# A nanobody against a bacterial response regulatory domain

The starting design was a 122-residue nanobody lying across two helices and a loop of its target, a bacterial response regulatory domain-containing protein. All structures and binding outcomes here were estimated by computation, and none was measured.

Target sequence: MNMASVLIADDDSGFLVSLSIALRREGYEVWAAENSEEALNLLDAHSFDFMMIDIRLGPLLGVELAEWALLRKPQLPVIFMSAYPYGELEGRMRRVTPLPVLEKPFDVGQVNTVMTNPVESRH

Starting nanobody: QVQLQESGGGLVQAGGSLRLSCAASGTTLRILLSGWYRQAPGKERELVAGINSDGSTIYADSVKGRFTISRDNAKNTVYLQMNSLKPEDTAVYYCAVVMRSAVNPGRFDRYWGQGTQVTVSS

In silico complex, binder last:
């Protein structure tokens, strides 16, 4: 697998560390942000192959972070992560990404599957 | 296809104001996001302000409190009101819009204007 770079944004520091380790073992170059401000700063400073965003990320909602990421990089694939039902946010998420939501806990193999066919394959 | 027409740039003294406009035209406009970028000589293009479909806004720290982004949906026009201008604001300002692709649903395209020069004299 080519080394792809990913920005992960989640305010759960323990999950962020665990996910970073798992993705690095799979060969990803991983950058982590604990809040939306850090994520936007990293987006301004670096290029990434995709982004993973927790839906309940503060101080912006994860959907708002995704919108500002699209303004910077409209081709950037965005994958939402969630531990909880996201009903009222579903419409807003669909406006910014066709990719499936990864429901926590998820296995890193699901990330590989999504990223093998991020835009051209839908199930 | 979308076309973006910027206007409102020019030369202004420090402390002055300018209002930039960006009118979008095309057959079917489904604008998701609009923004203003700027590029000073020798620097990379940077986001100055953005506005989403819900009206939420974001600003670069260097312009907070001085610049205001707004839009008129009836005219498909986005504005940047620039107050308390400083020589450091001198740059080419570019309008950008992000739209869902009509051809490839699920994809997005960003369109740029040609830019308008803002020069702030000391």
């Amino acid at each position: 697998m080519n080394m792809a770079s990913v920005l992960i944004a989640d305010d759960d520091s323990g999950f962020l560390v665990s996910l970073s380790i798992a993705l690095r073992r799979e060969g990803y170059e991983v950058w982590a942000a604990e809040n939306s401000e850090e994520a936007l700063n990293l987006l301004d400073a670096h290029s990434f192959d995709f982004m993973m965003i927790d839906i309940r990320l503060g101080p912006l909602l994860g959907v708002e972070l995704a919108e500002w990421a699209l303004l910077r990089k409209p081709q950037l694939p965005v994958i939402f992560m969630s531990a909880y039902p996201y009903g009222e946010l579903e419409g807003r998420m669909r406006r910014v990404t066709p990719l499936p939501v990864l429901e926590k806990p998820f296995d890193v193999g699901q990330v590989n599957t999504v990223m093998t066919n991020p835009v051209e394959s839908r199930h | 296809q979308v076309q973006l027409q910027e206007s409102g740039g020019g030369l202004v003294q420090a402390g002055g104001s300018l209002r930039l406009s960006c009118a979008a035209s095309g057959t079917t406009l489904r604008i998701l996001l609009s923004g203003w970028y700027r590029q000073a000589p020798g620097k990379e293009r940077e986001l100055v302000a953005g506005i989403n479909s819900d009206g939420s806004t974001i600003y670069a720290d260097s312009v907070k409190g001085r610049f205001t982004i707004s839009r008129d949906n009836a005219k498909n026009t986005v504005y940047l009101q620039m107050n308390s201008l400083k020589p450091e604001d001198t740059a080419v300002y570019y309008c950008a819009v992000v739209m869902r692709s009509a051809v490839n649903p699920g994809r997005f395209d960003r369109y740029w204007g040609q830019g308008t020069q803002v020069t702030v004299s000391s």

Numbering runs sequentially along each chain, without an antibody scheme. Target L71 sat at the center, met by binder L33, Y37, L47, V98 and R110. CDR2 covered target E67 and W68, while CDR3 reached toward target Q75 and R95. Each step mutated the parent, the best design up to that point.

## CDR3 and the surface around target L71

The first step, F108->N, replaced a ring that rested on target L70 and V96. This binder was predicted to bind more weakly than the parent. The asparagine kept a backbone hydrogen bond to target Q75 and leaned on P74, but the lost hydrophobic contacts apparently went uncompensated in this setting.

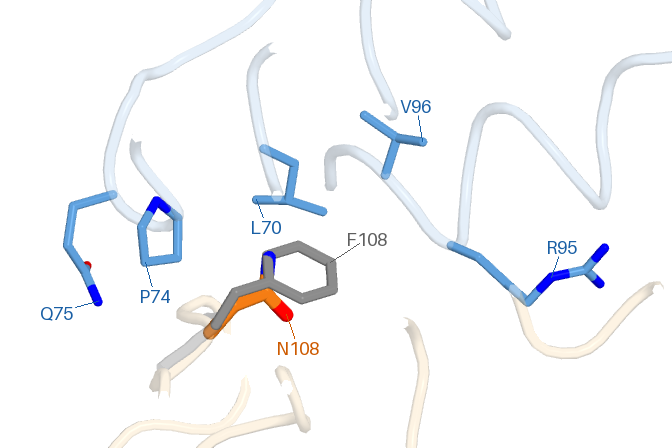
F108->N near target L70, Q75 and V96, with the old side chain gray, the new one orange and target residues blue. Dashes in these pictures mark polar contacts in a single prediction; the text follows the consensus of the predictions, so the two can differ.

G35->L added a side chain to a CDR1 glycine that only grazed target L71. It sharply lowered predicted affinity. No reliable bound arrangement emerged, perhaps because leucine crowded the space that L71 needed.

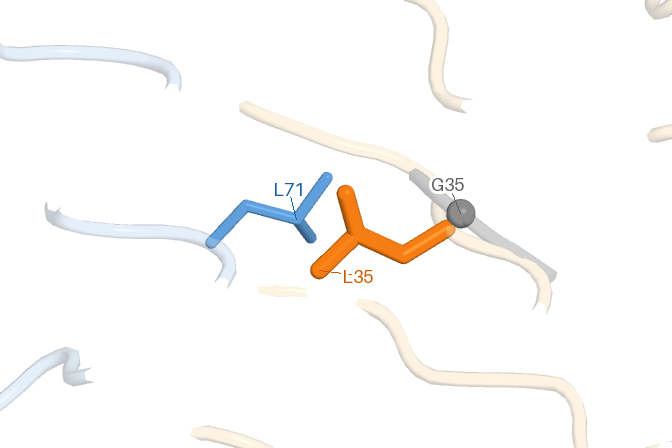
G35->L near target L71, with the variant laid onto the parent's pose.

R100->Q altered a CDR3 arginine that hydrogen-bonded to the backbone of target R94 and R95. With it in place, the binder roughly matched the parent in the predictions. Glutamine made no lasting contact, and binder D54 lost its salt bridge to target R95, suggesting that these interactions contributed little.

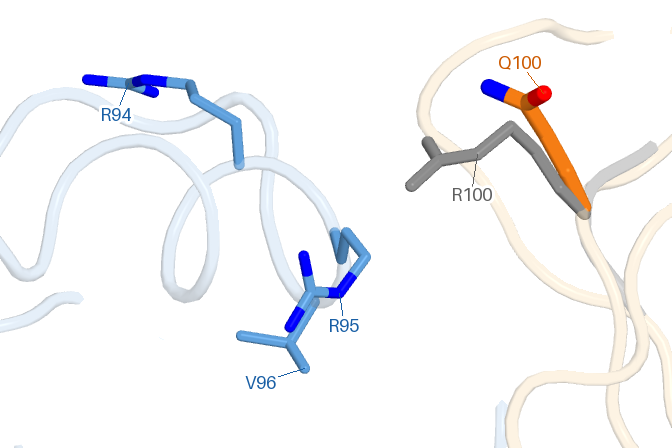
R100->Q beside target R94, R95 and V96.

L33->G removed a CDR1 side chain nestled against target E67, W68, L70 and L71. The mutation strongly disfavored modelled binding. Glycine hardly reached L71, and although binder L32 picked up nearby contacts, it probably could not replace the missing hydrophobic bulk.

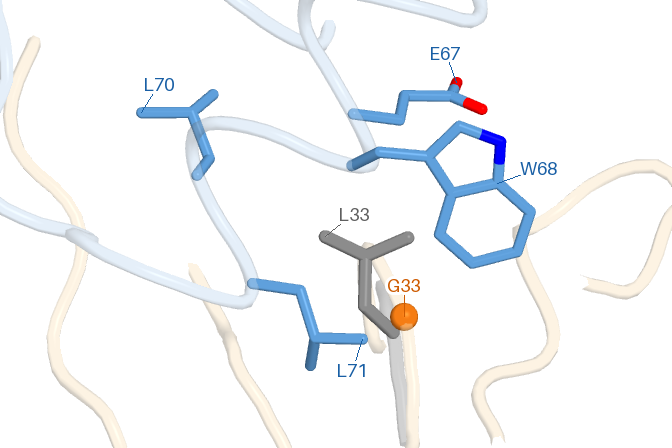
L33->G against target E67, W68, L70 and L71.

## CDR2 and the CDR3 flank

I58->D changed a CDR2 residue lying against target W68. The predicted outcome was an improvement, and this became the parent. Aspartate kept the W68 contact and formed a salt bridge with target R72, so a polar side chain may have suited this charged edge better.

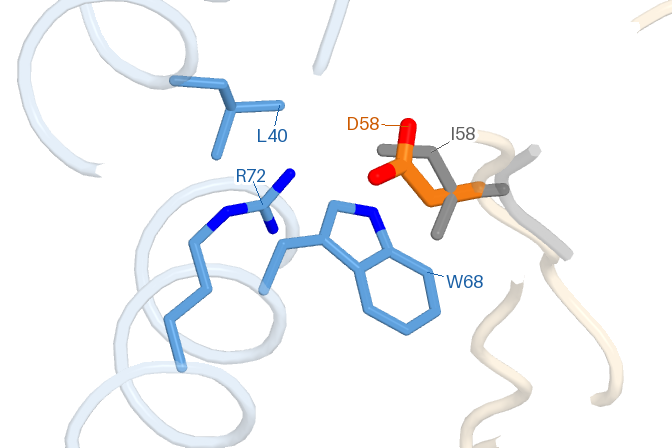
I58->D near target W68 and R72.

R107->Q was evaluated at a CDR3 position that only brushed target Q75. This binder was expected to bind about as strongly as the parent. Glutamine stayed at the margins of target Q75 and E120, and binder D109 lost a hydrogen bond to Q75. The positive charge seemed dispensable.

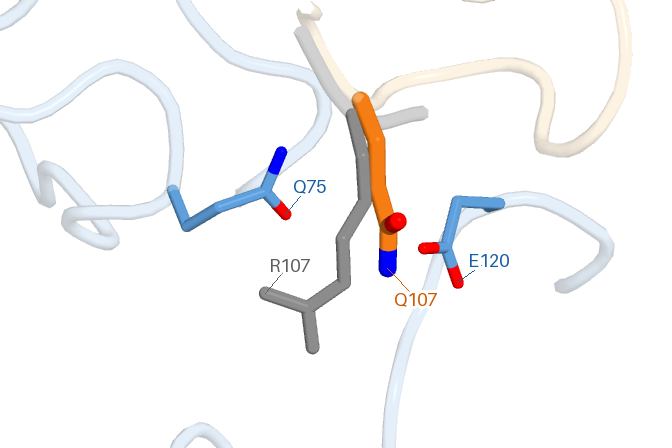
R107->Q near target Q75 and E120.

R110->N shortened an arginine that lay against target P74 and hydrogen-bonded to the backbone of L71 and R72. Computed affinity fell steeply, and the complex could not be modelled with confidence. Arginine can donate hydrogen bonds to carbonyls exposed at a helix end, which asparagine was probably too short to reach.

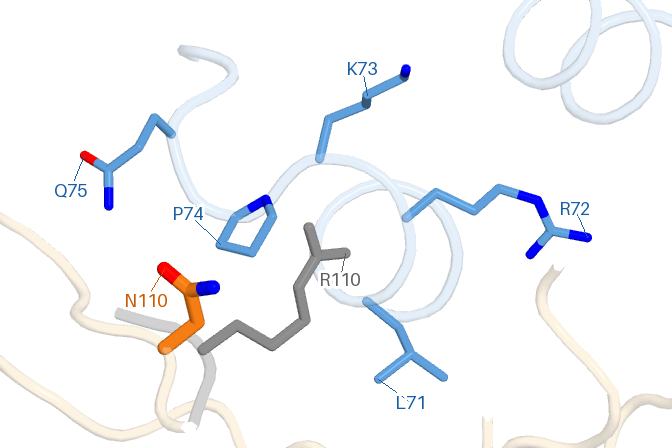
R110->N beside target L71, R72 and P74.

F108->D put an acid in place of the ring touching target L70, P74 and V96. The binder was predicted to underperform the parent by a wide margin. It had no dependable pose, plausibly because burying a charge against nonpolar residues cost more than burying the earlier neutral asparagine.

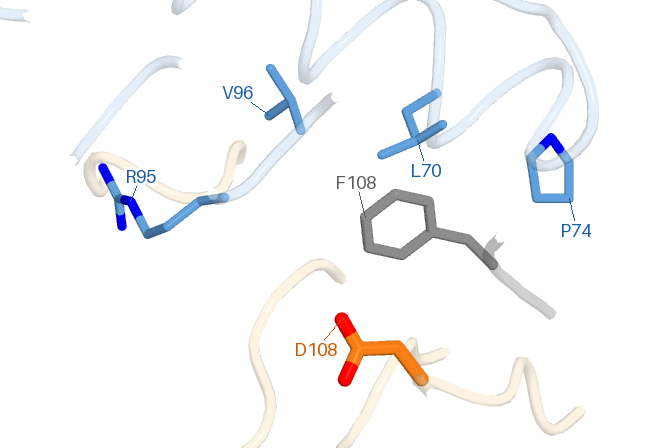
F108->D near target L70, P74 and V96, with the variant laid onto the parent's pose.

S56->R lengthened a CDR2 serine that hydrogen-bonded to target E64. The mutation favored predicted binding and was carried forward. Arginine lay along E64 and formed a salt bridge with it. That charge pairing likely explained the gain, even though binder D58 lost its bridge to target R72 in this model.

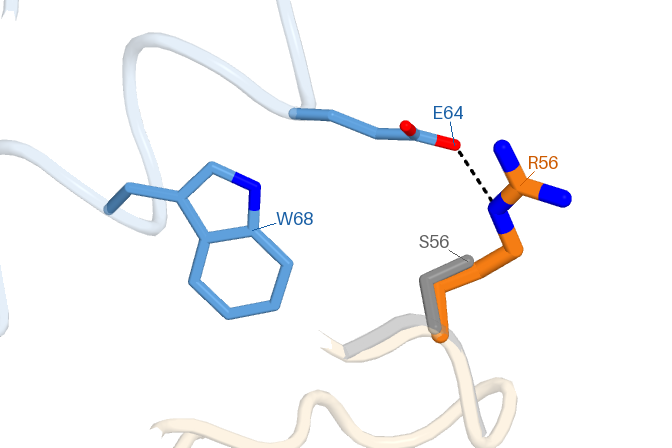
S56->R near target E64 and W68.

R107->Y and F108->N were made together. In the parent, binder R107 paired with target E120, while F108 rested on target L70, R95 and V96. The computed outcome was an improvement, and both mutations were kept.

Y107 settled against target P98, and N108 hydrogen-bonded to the backbone of target R95 while keeping its link to Q75. Binder N104 also bonded to Q75, although L33, N52 and V98 each shed some contact. Since F108->N alone had scored worse on an earlier parent, its value probably depended on its surroundings. The tyrosine was never tested alone, so the credit belonged to the pair.

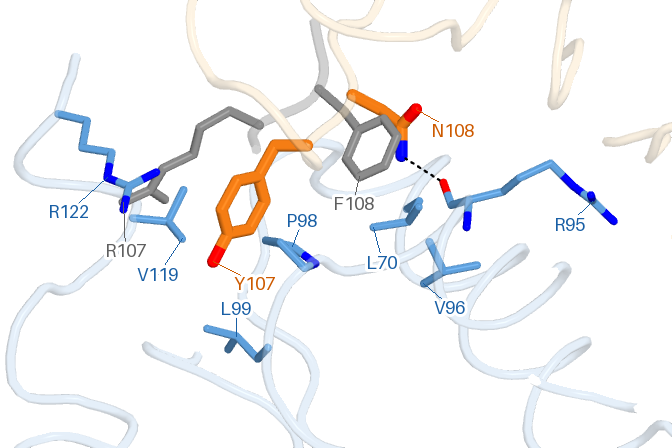
R107->Y and F108->N near target L70, R95, V96 and P98.

## CDR1 and the neighboring loops

L33->V and V103->A trimmed a leucine touching target E67 and L71 and a CDR3 valine with no stable target contact. This binder was predicted to bind more weakly than the parent. V33 touched target E67, W68 and L71, A103 stayed clear, and binder N104 lost its bond to target Q75. A poorer fit at position 33 was plausible, but the two effects could not be separated.

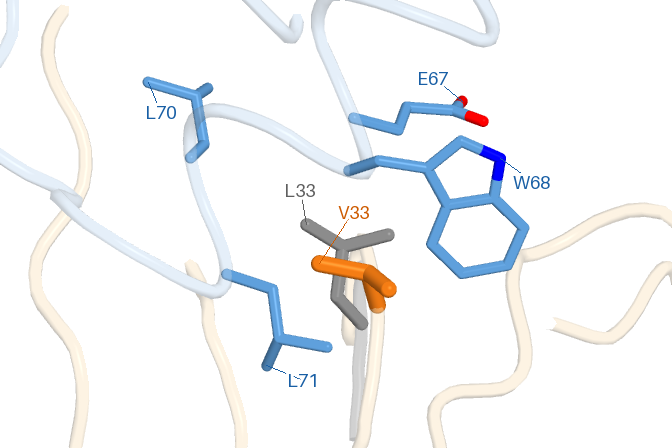
L33->V, from the double mutant, against target E67, W68, L70 and L71.

N108->Y placed a ring where asparagine linked target Q75 and the R95 backbone. It lowered predicted affinity. Tyrosine kept the R95 bond and touched target V96, but both it and binder N104 lost their bonds to Q75. With Y107 present, the loop seemed better served by a small, neutral polar residue.

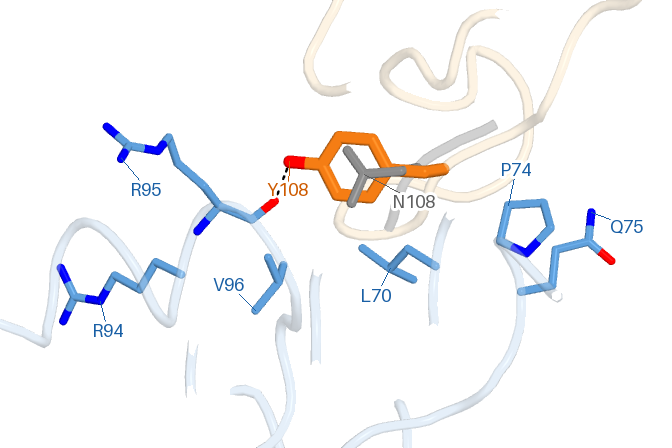
N108->Y near target Q75, R95 and V96.

S34->K changed a CDR1 serine that scarcely met target L71. With lysine in place, the binder roughly matched the parent's modelled binding. The contact remained marginal, suggesting that this side chain pointed away from the interface.

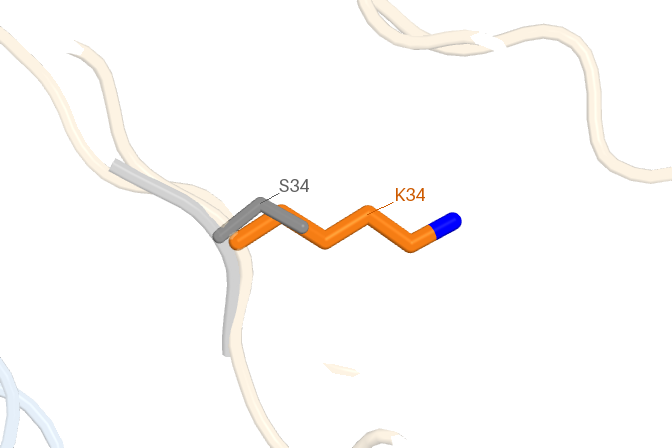
S34->K, with no target residue close enough to be drawn.

L33->W enlarged the side chain set against target E67 and L71. It strongly disfavored predicted binding. Tryptophan also reached target L70, and binder S53 gained a hydrogen bond to target E67, so the contacts alone did not explain the drop. Together with glycine and valine, it suggested a site sized for leucine.

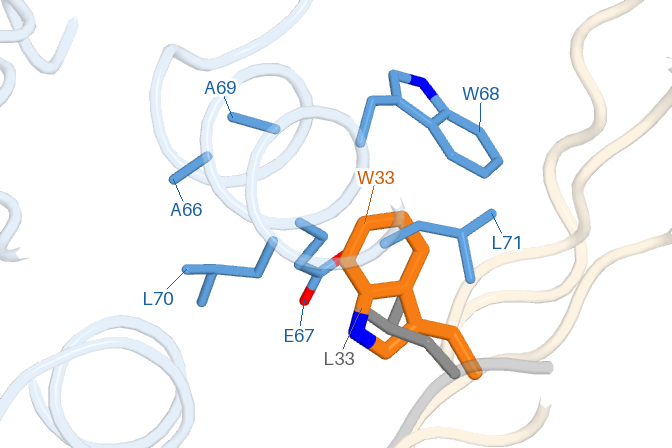
L33->W against target E67, L70 and L71.

G106->L changed a CDR3 glycine that skimmed target R94 and V96 through P98. The expected outcome was a decline. Leucine reached target L99 and P118, and binder N108 gained contacts with target P74. However, binder N104, Y107 and N108 lost their holds on target Q75, P98 and R95, respectively, so the added bulk probably displaced the loop.

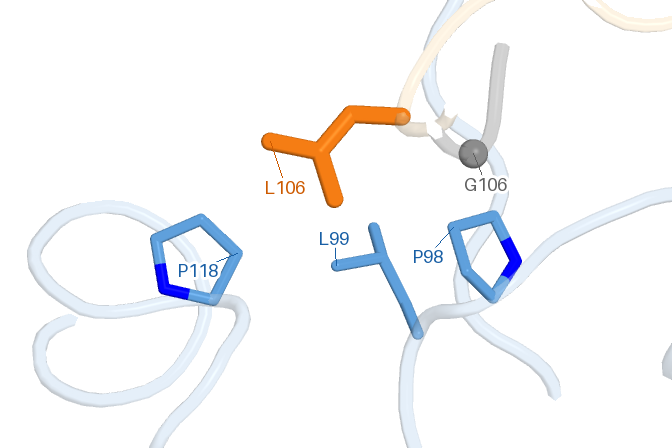
G106->L near target P98, L99 and P118, with the parent laid onto the new pose.

T57->S and D58->N were evaluated together in CDR2. The threonine grazed target W68, while the aspartate lay against it and, in this parent's model, again paired with target R72. This binder was predicted to bind about as strongly as the parent, which was retained. The W68 contacts persisted without the salt bridge, hinting that polarity at position 58 mattered more than charge.

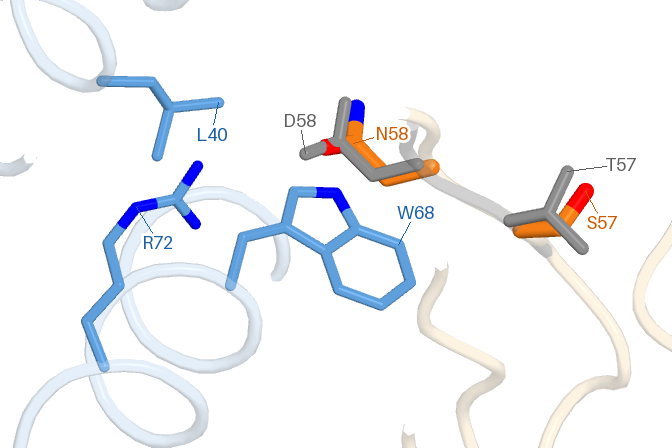
T57->S and D58->N near target W68 and R72.

## What the target wants

The best design carried S56->R, I58->D, R107->Y and F108->N. It had a confidently modelled interface and was predicted to bind far better than the start.

Final nanobody: QVQLQESGGGLVQAGGSLRLSCAASGTTLRILLSGWYRQAPGKERELVAGINSDGRTDYADSVKGRFTISRDNAKNTVYLQMNSLKPEDTAVYYCAVVMRSAVNPGYNDRYWGQGTQVTVSS

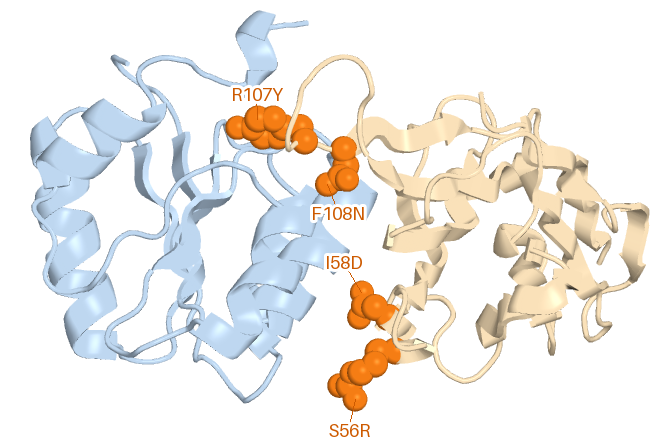
The whole final complex, with the target pale blue, the binder pale orange and side chains that differ from the start as orange spheres.

The predictions favored a close fit around target L71, with leucine at binder position 33, glycine at 35 and arginine at 110 to reach the target backbone. In CDR2, they favored arginine at 56 opposite target E64 and a polar residue at 58, aspartate or possibly asparagine, beside target W68 and R72. In CDR3, they favored glycine at 106 and the Y107–N108 pair, engaging target P98, Q75 and the R95 backbone.

Binder positions 34 and 100 tolerated the polar replacements tried. The predictions argued against resizing the side chain at 33, adding bulk at 35 or 106, shortening R110, or placing an acid at 108.